# Variants of a nanobody against an actinomycete anti-sigma factor antagonist

The nanobody covers one face of the target, an anti-sigma factor antagonist from Actinomycetes. A helix forms most of that surface, with small and greasy side chains alongside acidic and basic ones. Neighboring strands add a hydrophobic floor, and nearby loops form the rim. Proteins of this family help control transcription by binding anti-sigma factors.

All structures and binding changes described here are computed by a structure prediction model; none has been measured in the laboratory.

Target sequence: MTAVPTTDLVSIDVTGSAATGVLLTVSGEVDSSTAPRLREVVDAAFADRVPALTVDLDGVTFLDSAGLCVLAGAHRRAAEGGVLLRVVASSRAVIRPLQITGLYDLLAVEHVQPGAGAGAA

Starting nanobody sequence: QVQLQESGGGLVQPGGSLTLSCAASGYTDILYVTGWFRQAPGKENEGVAAINLKDGSTTYADSVKGRFTISRDNAKDTVYLRMNSLKPEDTAIYYCASAVLPTRSLDGFNYWGQGTQVTVSS

Folding the sequences together gives this model.
């Protein structure tokens, strides 16, 4: 396999709307070279005062201190009010760094997206 | 850390053509939509054209349909506005703007250029 790796070590898929709530589905590696992209999108959601922001980290394969800083900053912004922040994670690559830093409890990390299992009908 | 820079403005005669460029720099892979807006003296800012950077779909103001074309060059993170059949009423400062969220309202555009002047007169 000779595919040239892109510089896109992280992918951020944005769904929903600024009026009803935004879901960020993040995949790949979140580190010092990629975390700024996530920060820009999160900052835009707060600047637009979206009613809810869900950050789904289930596709993240590596999360370091730069990524943790983005999440800690989002928590502080959400505590100022106006945006309901939810963080979803179930993989060890994400949960372990969140637990080690105390952010797991602080963010009230959820293991599934809200409503994901409820729509089985 | 996204910056937008417009270029290509200038003086042109009625019926002439001009192409504006909007060059994006920084974390441009997060951009969802880029649009062109204009403000004529004494008038409110109005949307001219927009292109969805994920699927390539475009929208236009009725006043410019058939005369203006918005397009993109993904290799250089540049969006273009090709303006044909220019009229004096197209005289304005043209701004490009980009958003990172799926919204079409003016309020949802997070990054703005500084503007480029287009003047249509003989």
């Amino acid at each position: 396999m000779t595919a040239v790796p892109t510089t896109d070590l992280v992918s951020i898929d944005v769904t929903g709307s600024a009026a009803t709530g935004v879901l960020l589905t993040v995949s790949g590696e979140v580190d010092s070279s990629t975390a700024p992209r996530l920060r820009e999108v999160v900052d835009a959601a707060f600047a637009d005062r979206v009613p809810a922001l869900t950050v789904d980290l289930d596709g993240v394969t590596f999360l370091d201190s730069a990524g943790l800083c983005v999440l800690a900053g989002a928590h502080r912004r959400a505590a100022e009010g106006g945006v309901l922040l939810r963080v979803v994670a179930s993989s060890r690559a994400v949960i372990r760094p969140l637990q080690i830093t105390g952010l797991y409890d602080l963010l009230a990390v959820e293991h599934v997206q809200p409503g994901a299992g409820a729509g089985a009908a | 850390q996204v910056q937008l820079q417009e270029s290509g403005g200038g003086l042109v005669q009625p019926g002439g053509s001009l192409t504006l460029s909007c060059a994006a720099s920084g974390y441009t892979d997060i951009l969802y939509v880029t649009g062109w807006f204009r403000q004529a003296p004494g008038k409110e800012n109005e949307g001219v054209a927009a292109i969805n950077l994920k699927d390539g779909s475009t929208t236009y103001a009725d006043s410019v349909k058939g005369r203006f074309t918005i397009s993109r060059d993904n290799a250089k993170d540049t969006v273009y506005l090709r303006m044909n059949s220019l009229k004096p009423e197209d005289t304005a400062i043209y701004y490009c703007a980009s958003a990172v969220l799926p919204t079409r309202s003016l309020d949802g555009f997070n990054y703005w250029g500084q503007g480029t002047q287009v003047t249509v007169s003989s």

Residues are numbered sequentially along each chain. On the target, the helix offers Pro36, Arg37, Glu40, Val41, Ala44, Ala45 and Asp48, while Val14 and Val22 lie on strands. In the starting nanobody, CDR1 brings Tyr27 and Ile30 against the helix, and Asp29 forms a salt bridge with target Arg37. From CDR3, Val100, Leu101 and Pro102 supply hydrophobic contacts, and Tyr111 hydrogen-bonds to target Glu40. This design is the first parent.

## 1. Asparagine in place of Pro102

This variant ranks worse than the parent, which stays in place. Pro102, in CDR3, packs against target Val14. With asparagine there, the model finds no dependable placement for the nanobody. A polar side chain is probably a poorer partner for valine.

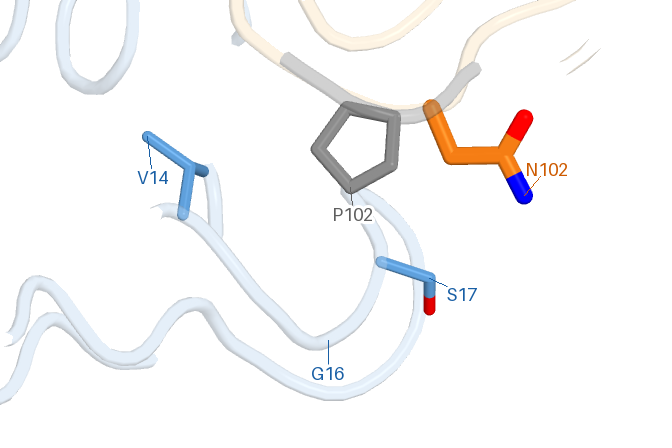
Asparagine in place of nanobody Pro102, near target Val14, Gly16 and Ser17; the old side chain is gray, the new one orange and the target's residues blue. Each close-up shows one of several predicted models, with close polar atoms joined by dashes; the discussion ignores those that don't recur across predictions.

## 2. Aspartate in place of Tyr32

The mutation is computed to be highly unfavorable, and the parent is unchanged. Tyr32, in CDR1, only grazes target Val14, yet the predicted complex loses its definition once aspartate replaces it. A likely reason is that a small, charged group suits a hydrophobic neighbor badly, though so slight a contact does not fully explain so large a loss.

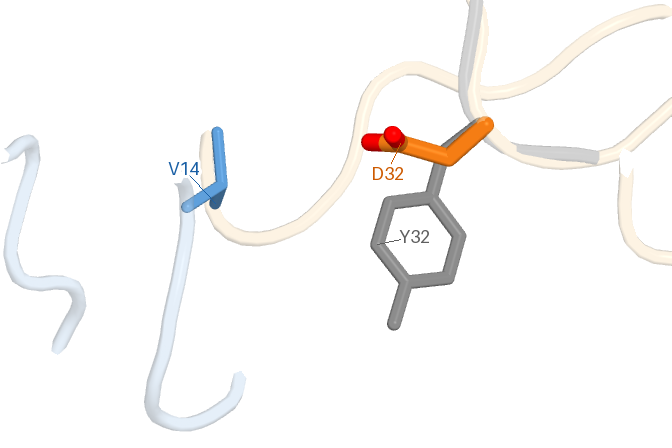
Aspartate in place of nanobody Tyr32, laid onto the earlier design's pose, with target Val14.

## 3. Valine in place of Ile30

Here the variant is expected to be a much weaker binder, so isoleucine stays. Ile30, in CDR1, lies against target Arg37, Glu40 and Val41. Valine is also hydrophobic but smaller, and may fill this spot less well. The variant's own pose is too uncertain to show which contacts survive.

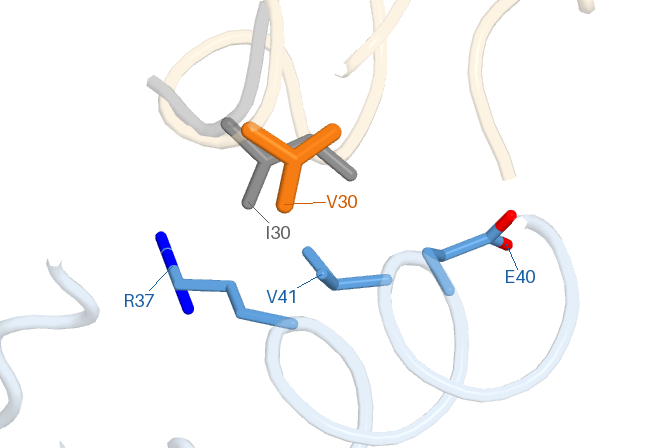
Valine in place of nanobody Ile30, laid onto the earlier design's pose, with target Arg37, Glu40 and Val41.

## 4. Isoleucine in place of Arg104

The variant ranks better and becomes the new parent. Residue 104 is in CDR3, but neither the old arginine nor the new isoleucine makes a steady contact with the target. The interface contacts therefore leave this gain unexplained.

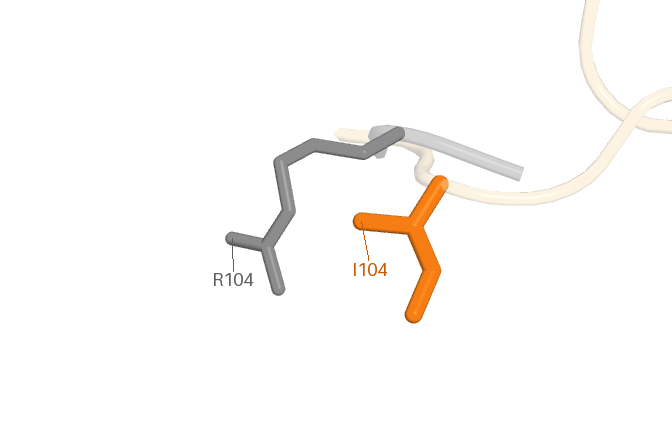
Isoleucine in place of nanobody Arg104, with no target residue close enough to be drawn.

## 5. Arginine in place of Asn110

This mutation is computed to be favorable and is carried forward with Ile104. Asn110, in CDR3, has only marginal contact with target Ala44 and Asp48. Arginine forms a salt bridge with Asp48, and this pairing of opposite charges plausibly accounts for the improvement.

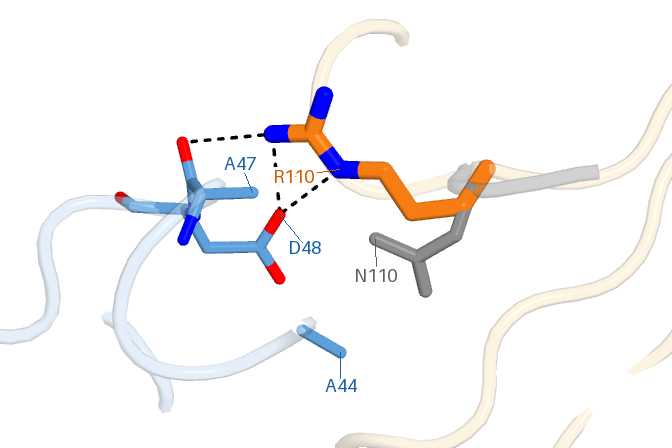
Arginine in place of nanobody Asn110, with target Ala44, Ala47 and Asp48.

## 6. Tryptophan in place of Tyr27, leucine in place of Val100, methionine in place of Leu101

Together these mutations leave the predicted ranking about level, and the parent is kept. Trp27 still packs on target Pro36 and Arg37 but loses Glu40. Leu100 makes firmer contact with Glu40, Val41 and Ala44 than valine did. Met101 keeps Ala44 and Ala45, gains Val41 and gives up Asp48. Gains and losses may offset one another, but the individual effects cannot be separated.

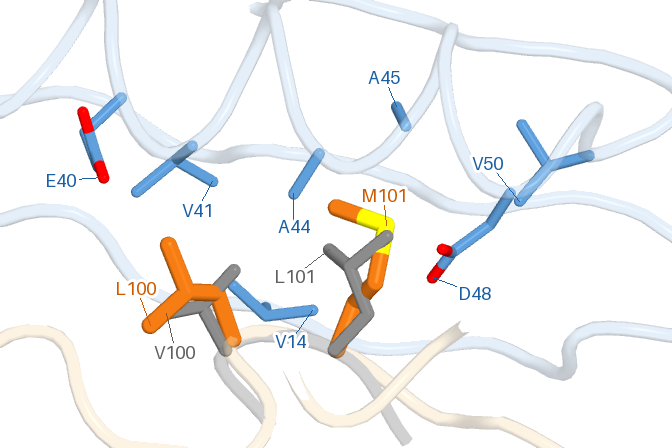
Leucine in place of nanobody Val100 and methionine in place of Leu101, with target residues including Val14, Glu40, Val41, Ala44, Ala45 and Asp48.

## 7. Glutamine in place of Ile30

The variant ranks far worse, leaving the parent as it was. Ile30 packs on target Arg37, Glu40 and Val41; with glutamine, no trustworthy binding pose emerges. Glutamine is long enough to reach across this area, but its polar end is probably a poor substitute for a hydrophobic side chain.

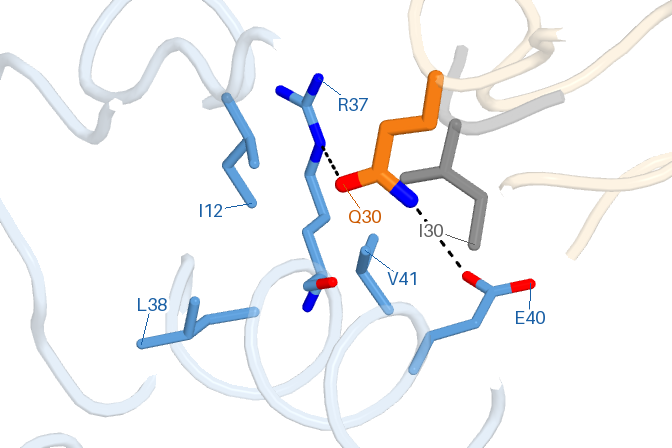
Glutamine in place of nanobody Ile30, with target Ile12, Arg37, Leu38, Glu40 and Val41.

## 8. Glutamine in place of Tyr32, proline in place of Leu101, leucine in place of Arg110

This combination is expected to bind much more weakly, and none of it is kept. In the parent, Tyr32 packs on target Val14, Leu101 covers Ala44, Ala45 and Asp48, and Arg110 holds its salt bridge with Asp48. The variant has no well-defined pose. Leucine cannot supply arginine's charge, but the share of the loss due to each mutation is unknown.

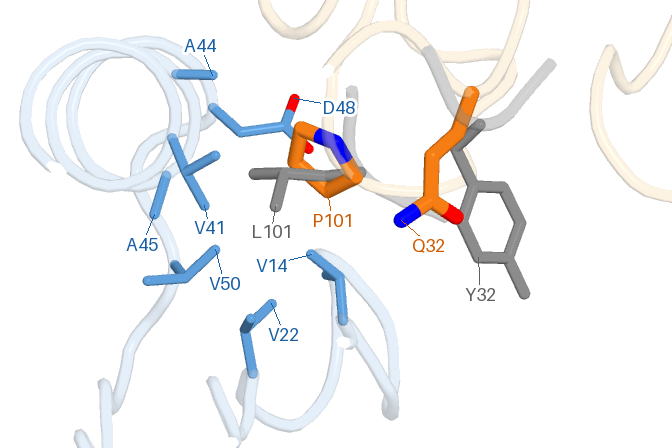
Glutamine in place of nanobody Tyr32 and proline in place of Leu101, with target residues including Val14, Val41, Ala44, Ala45 and Asp48.

## 9. Phenylalanine in place of Asp29, methionine in place of Gly108, leucine in place of Tyr111

The triple variant is computed to be strongly unfavorable; the parent remains. Asp29 pairs with target Arg37, Tyr111 hydrogen-bonds to Glu40, and Gly108 lies only at the margin of Asp48. Phenylalanine removes the charge and leucine the hydroxyl, so both polar links should go. Which change matters most cannot be told.

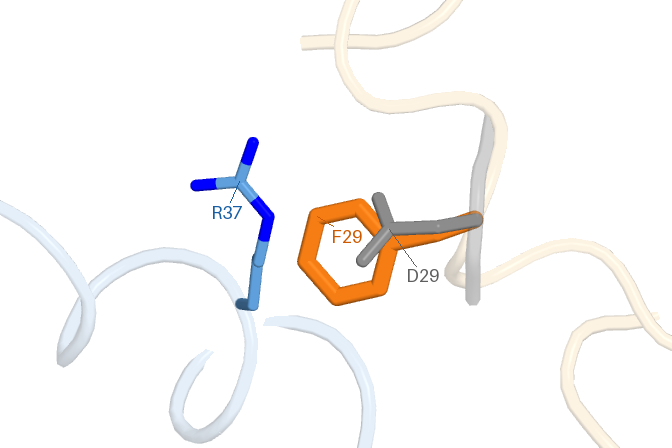
Phenylalanine in place of nanobody Asp29, laid onto the earlier design's pose, with target Arg37.

## 10. Phenylalanine in place of Tyr27, glutamate in place of Asp29, phenylalanine in place of Arg110

Again the variant ranks far worse, and the parent does not change. Tyr27 packs on target Pro36, Arg37 and Glu40, Asp29 bridges to Arg37, and Arg110 to Asp48. Glutamate keeps the negative charge at position 29, whereas phenylalanine abolishes the positive one at 110. That lost charge may contribute, but the three mutations are not tested apart.

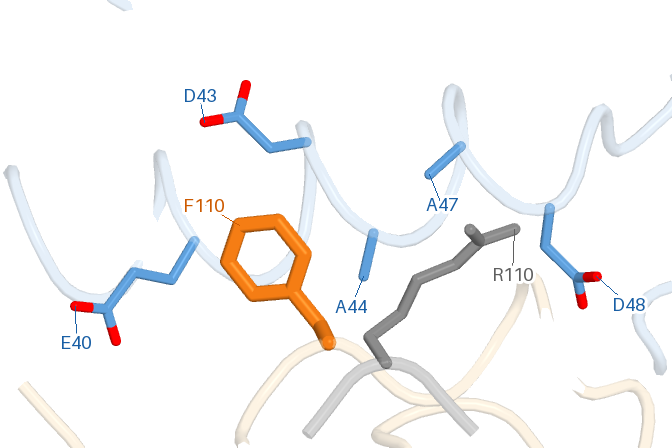
Phenylalanine in place of nanobody Arg110, with target Glu40, Asp43, Ala44, Ala47 and Asp48.

## 11. Valine in place of Ile30, phenylalanine in place of Val100, asparagine in place of Arg110

A much weaker binder is expected from this set, which is discarded. Valine at 30 is unfavorable by itself in the earlier parent, and asparagine at 110 restores the starting residue, without arginine's charge for target Asp48. Phenylalanine puts a bulky ring where Val100 lightly touches Val14, Glu40, Val41 and Ala44; its separate effect is unknown.

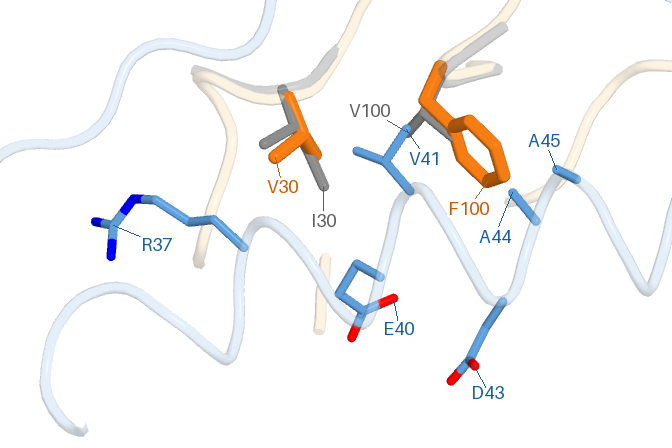
Valine in place of nanobody Ile30 and phenylalanine in place of Val100, laid onto the earlier design's pose, with target residues including Arg37, Glu40, Val41 and Ala44.

## 12. Tryptophan in place of Tyr27, leucine in place of Ile30, leucine in place of Val100

This variant ranks better, and all three mutations enter the parent. Trp27 retains target Pro36, Arg37 and Glu40. Leu30 keeps Arg37 and Val41, exchanging Glu40 for Ile12, while Leu100 packs firmly on Glu40, Val41 and Ala44. The unchanged Leu101 also gains Val14. Broader hydrophobic contact is a reasonable explanation, though credit belongs to the set.

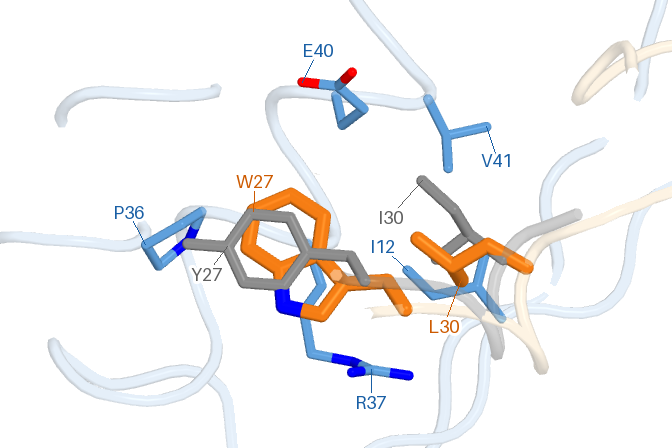
Tryptophan in place of nanobody Tyr27 and leucine in place of Ile30, with target Ile12, Pro36, Arg37, Glu40 and Val41.

## 13. Proline in place of Arg110

The mutation is computed to be very unfavorable, so arginine stays. Arg110 packs on target Ala44 and forms a salt bridge with Asp48. Proline makes no steady contact with the target, and the missing positive charge is the likeliest cause of the drop.

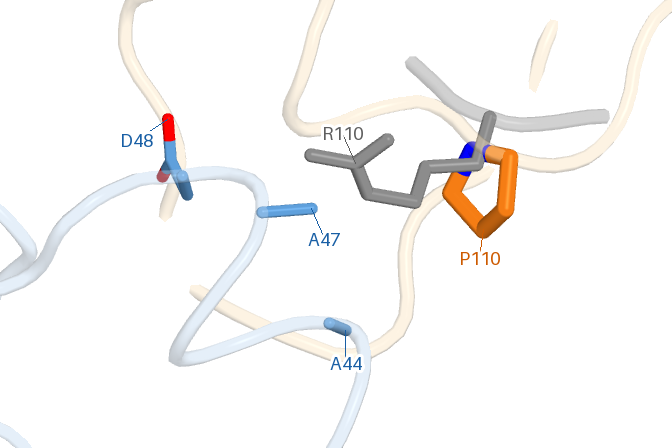
Proline in place of nanobody Arg110, with target Ala44, Ala47 and Asp48.

## 14. Isoleucine in place of Leu101

Predicted binding is essentially unchanged, and the parent keeps leucine. Isoleucine packs on the same target residues, Val14, Ala44 and Ala45, consistent with its similar size and hydrophobicity. Nanobody Thr103 and Ser105 gain hydrogen bonds to Asp48, and Arg110 gains a salt bridge with Glu40, yet these extras bring no clear overall benefit.

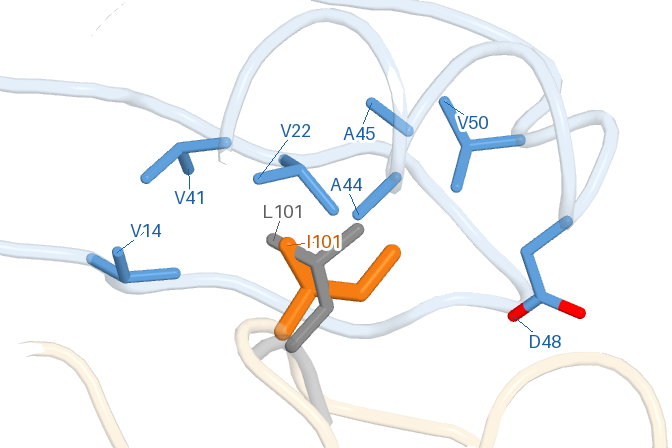
Isoleucine in place of nanobody Leu101, with target residues including Val14, Val22, Val41, Ala44, Ala45 and Asp48.

## 15. Glutamine in place of Asp29

The variant ranks worse and is set aside. Asp29 forms a salt bridge with target Arg37; glutamine, similar in polarity but uncharged, has no steady contact. Losing the charge pairing probably explains the decline. Elsewhere, Pro102 gains contact with Val14 as Leu101 loses it.

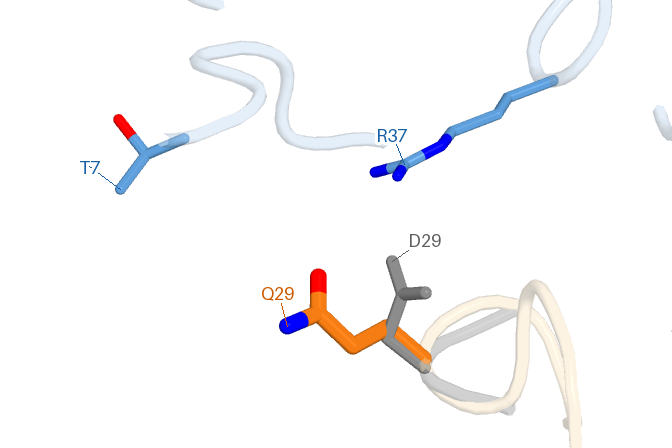
Glutamine in place of nanobody Asp29, with target Thr7 and Arg37.

## 16. Alanine in place of Arg110

Much weaker binding is expected here, and the parent stands. Alanine gives up both the packing on target Ala44 and the salt bridge with Asp48. Thr103 gains a hydrogen bond to Asp48, but this evidently does not make up for the lost charge and reach. Leu30 also loses its contact with Ile12.

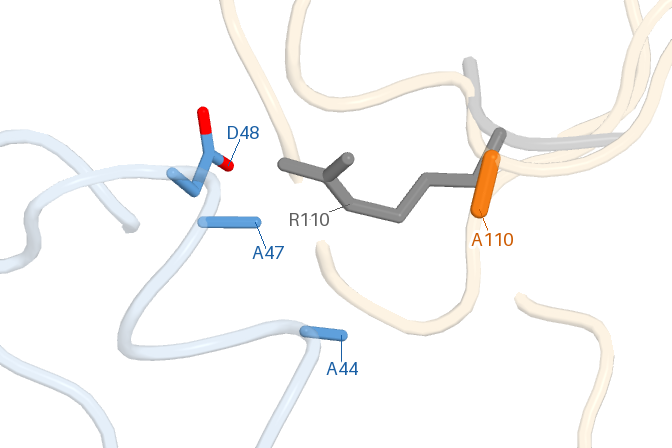
Alanine in place of nanobody Arg110, with target Ala44, Ala47 and Asp48.

## 17. Asparagine in place of Tyr111

The ranking stays about the same, and tyrosine is retained. Tyr111 packs on and hydrogen-bonds to target Glu40, whereas asparagine has no steady contact. Meanwhile Arg110 loses its packing on Ala44 but gains a hydrogen bond to the backbone of Ala47, which may partly compensate.

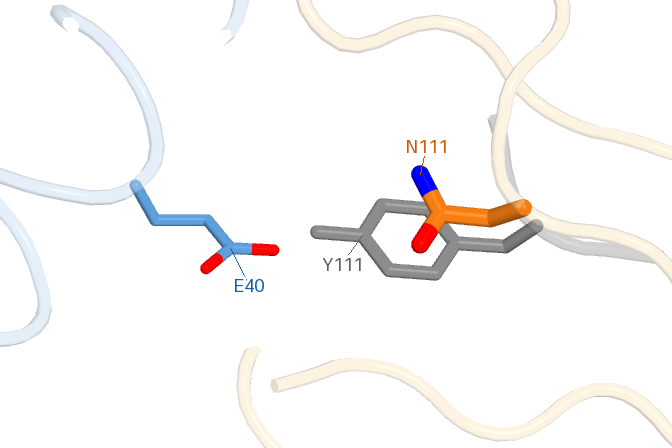
Asparagine in place of nanobody Tyr111, with target Glu40.

## 18. Alanine in place of Leu101

This variant ranks worse, and leucine remains. Leu101 packs on target Val14, Ala44 and Ala45; alanine keeps only Ala44, as expected from its smaller side chain. Thr103 and the backbone of Ile104 gain hydrogen bonds to Asp48, and Ile104 packs on Ala18, but these do not offset the loss.

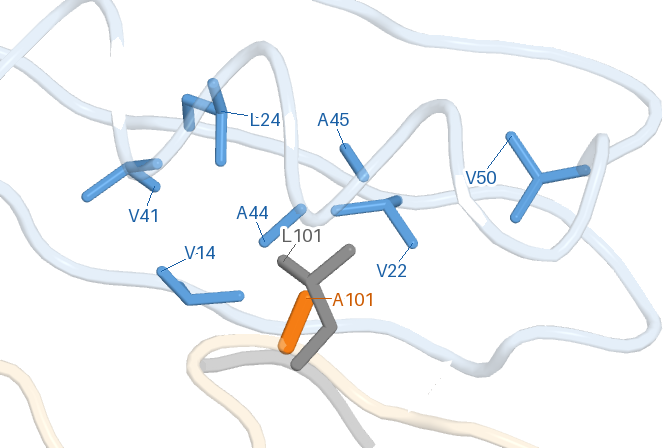
Alanine in place of nanobody Leu101, with target residues including Val14, Val22, Val41, Ala44 and Ala45.

## The best design and what this target wants

The best design is the parent set in variant 12, carrying Trp27, Leu30, Leu100, Ile104 and Arg110. It is predicted to bind far better than the starting nanobody.

Final nanobody sequence: QVQLQESGGGLVQPGGSLTLSCAASGWTDLLYVTGWFRQAPGKENEGVAAINLKDGSTTYADSVKGRFTISRDNAKDTVYLRMNSLKPEDTAIYYCASALLPTISLDGFRYWGQGTQVTVSS

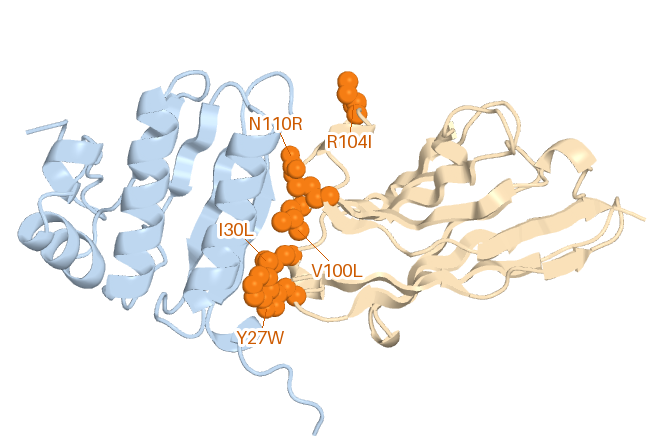
The whole final complex, with the target pale blue, the nanobody pale orange and the side chains that differ from the start shown as orange spheres.

The predictions favor a hydrophobic core with charged contacts around it. Position 110 gives the clearest lesson: arginine suits target Asp48, and both proline and alanine are far worse when tested alone. At position 29, aspartate suits Arg37 better than uncharged glutamine; glutamate is untested by itself.

Position 101 wants a sizeable hydrophobic side chain against Val14, Ala44 and Ala45. Leucine and isoleucine rank alike, while alanine falls short. Position 30 also needs a hydrophobic group, and its shape and size matter: valine and glutamine fail in the prediction, whereas leucine succeeds alongside Trp27 and Leu100. Those three are best treated as a set.

Keep Tyr32 near Val14 rather than introducing aspartate, and prefer Pro102 to asparagine. Tyr111 appears replaceable by asparagine despite its contacts with Glu40. Isoleucine at 104 is favored, but for reasons the contacts do not reveal. Above all, the predictions advise against removing the charge at 110 or trimming the hydrophobic side chains at 30 and 101.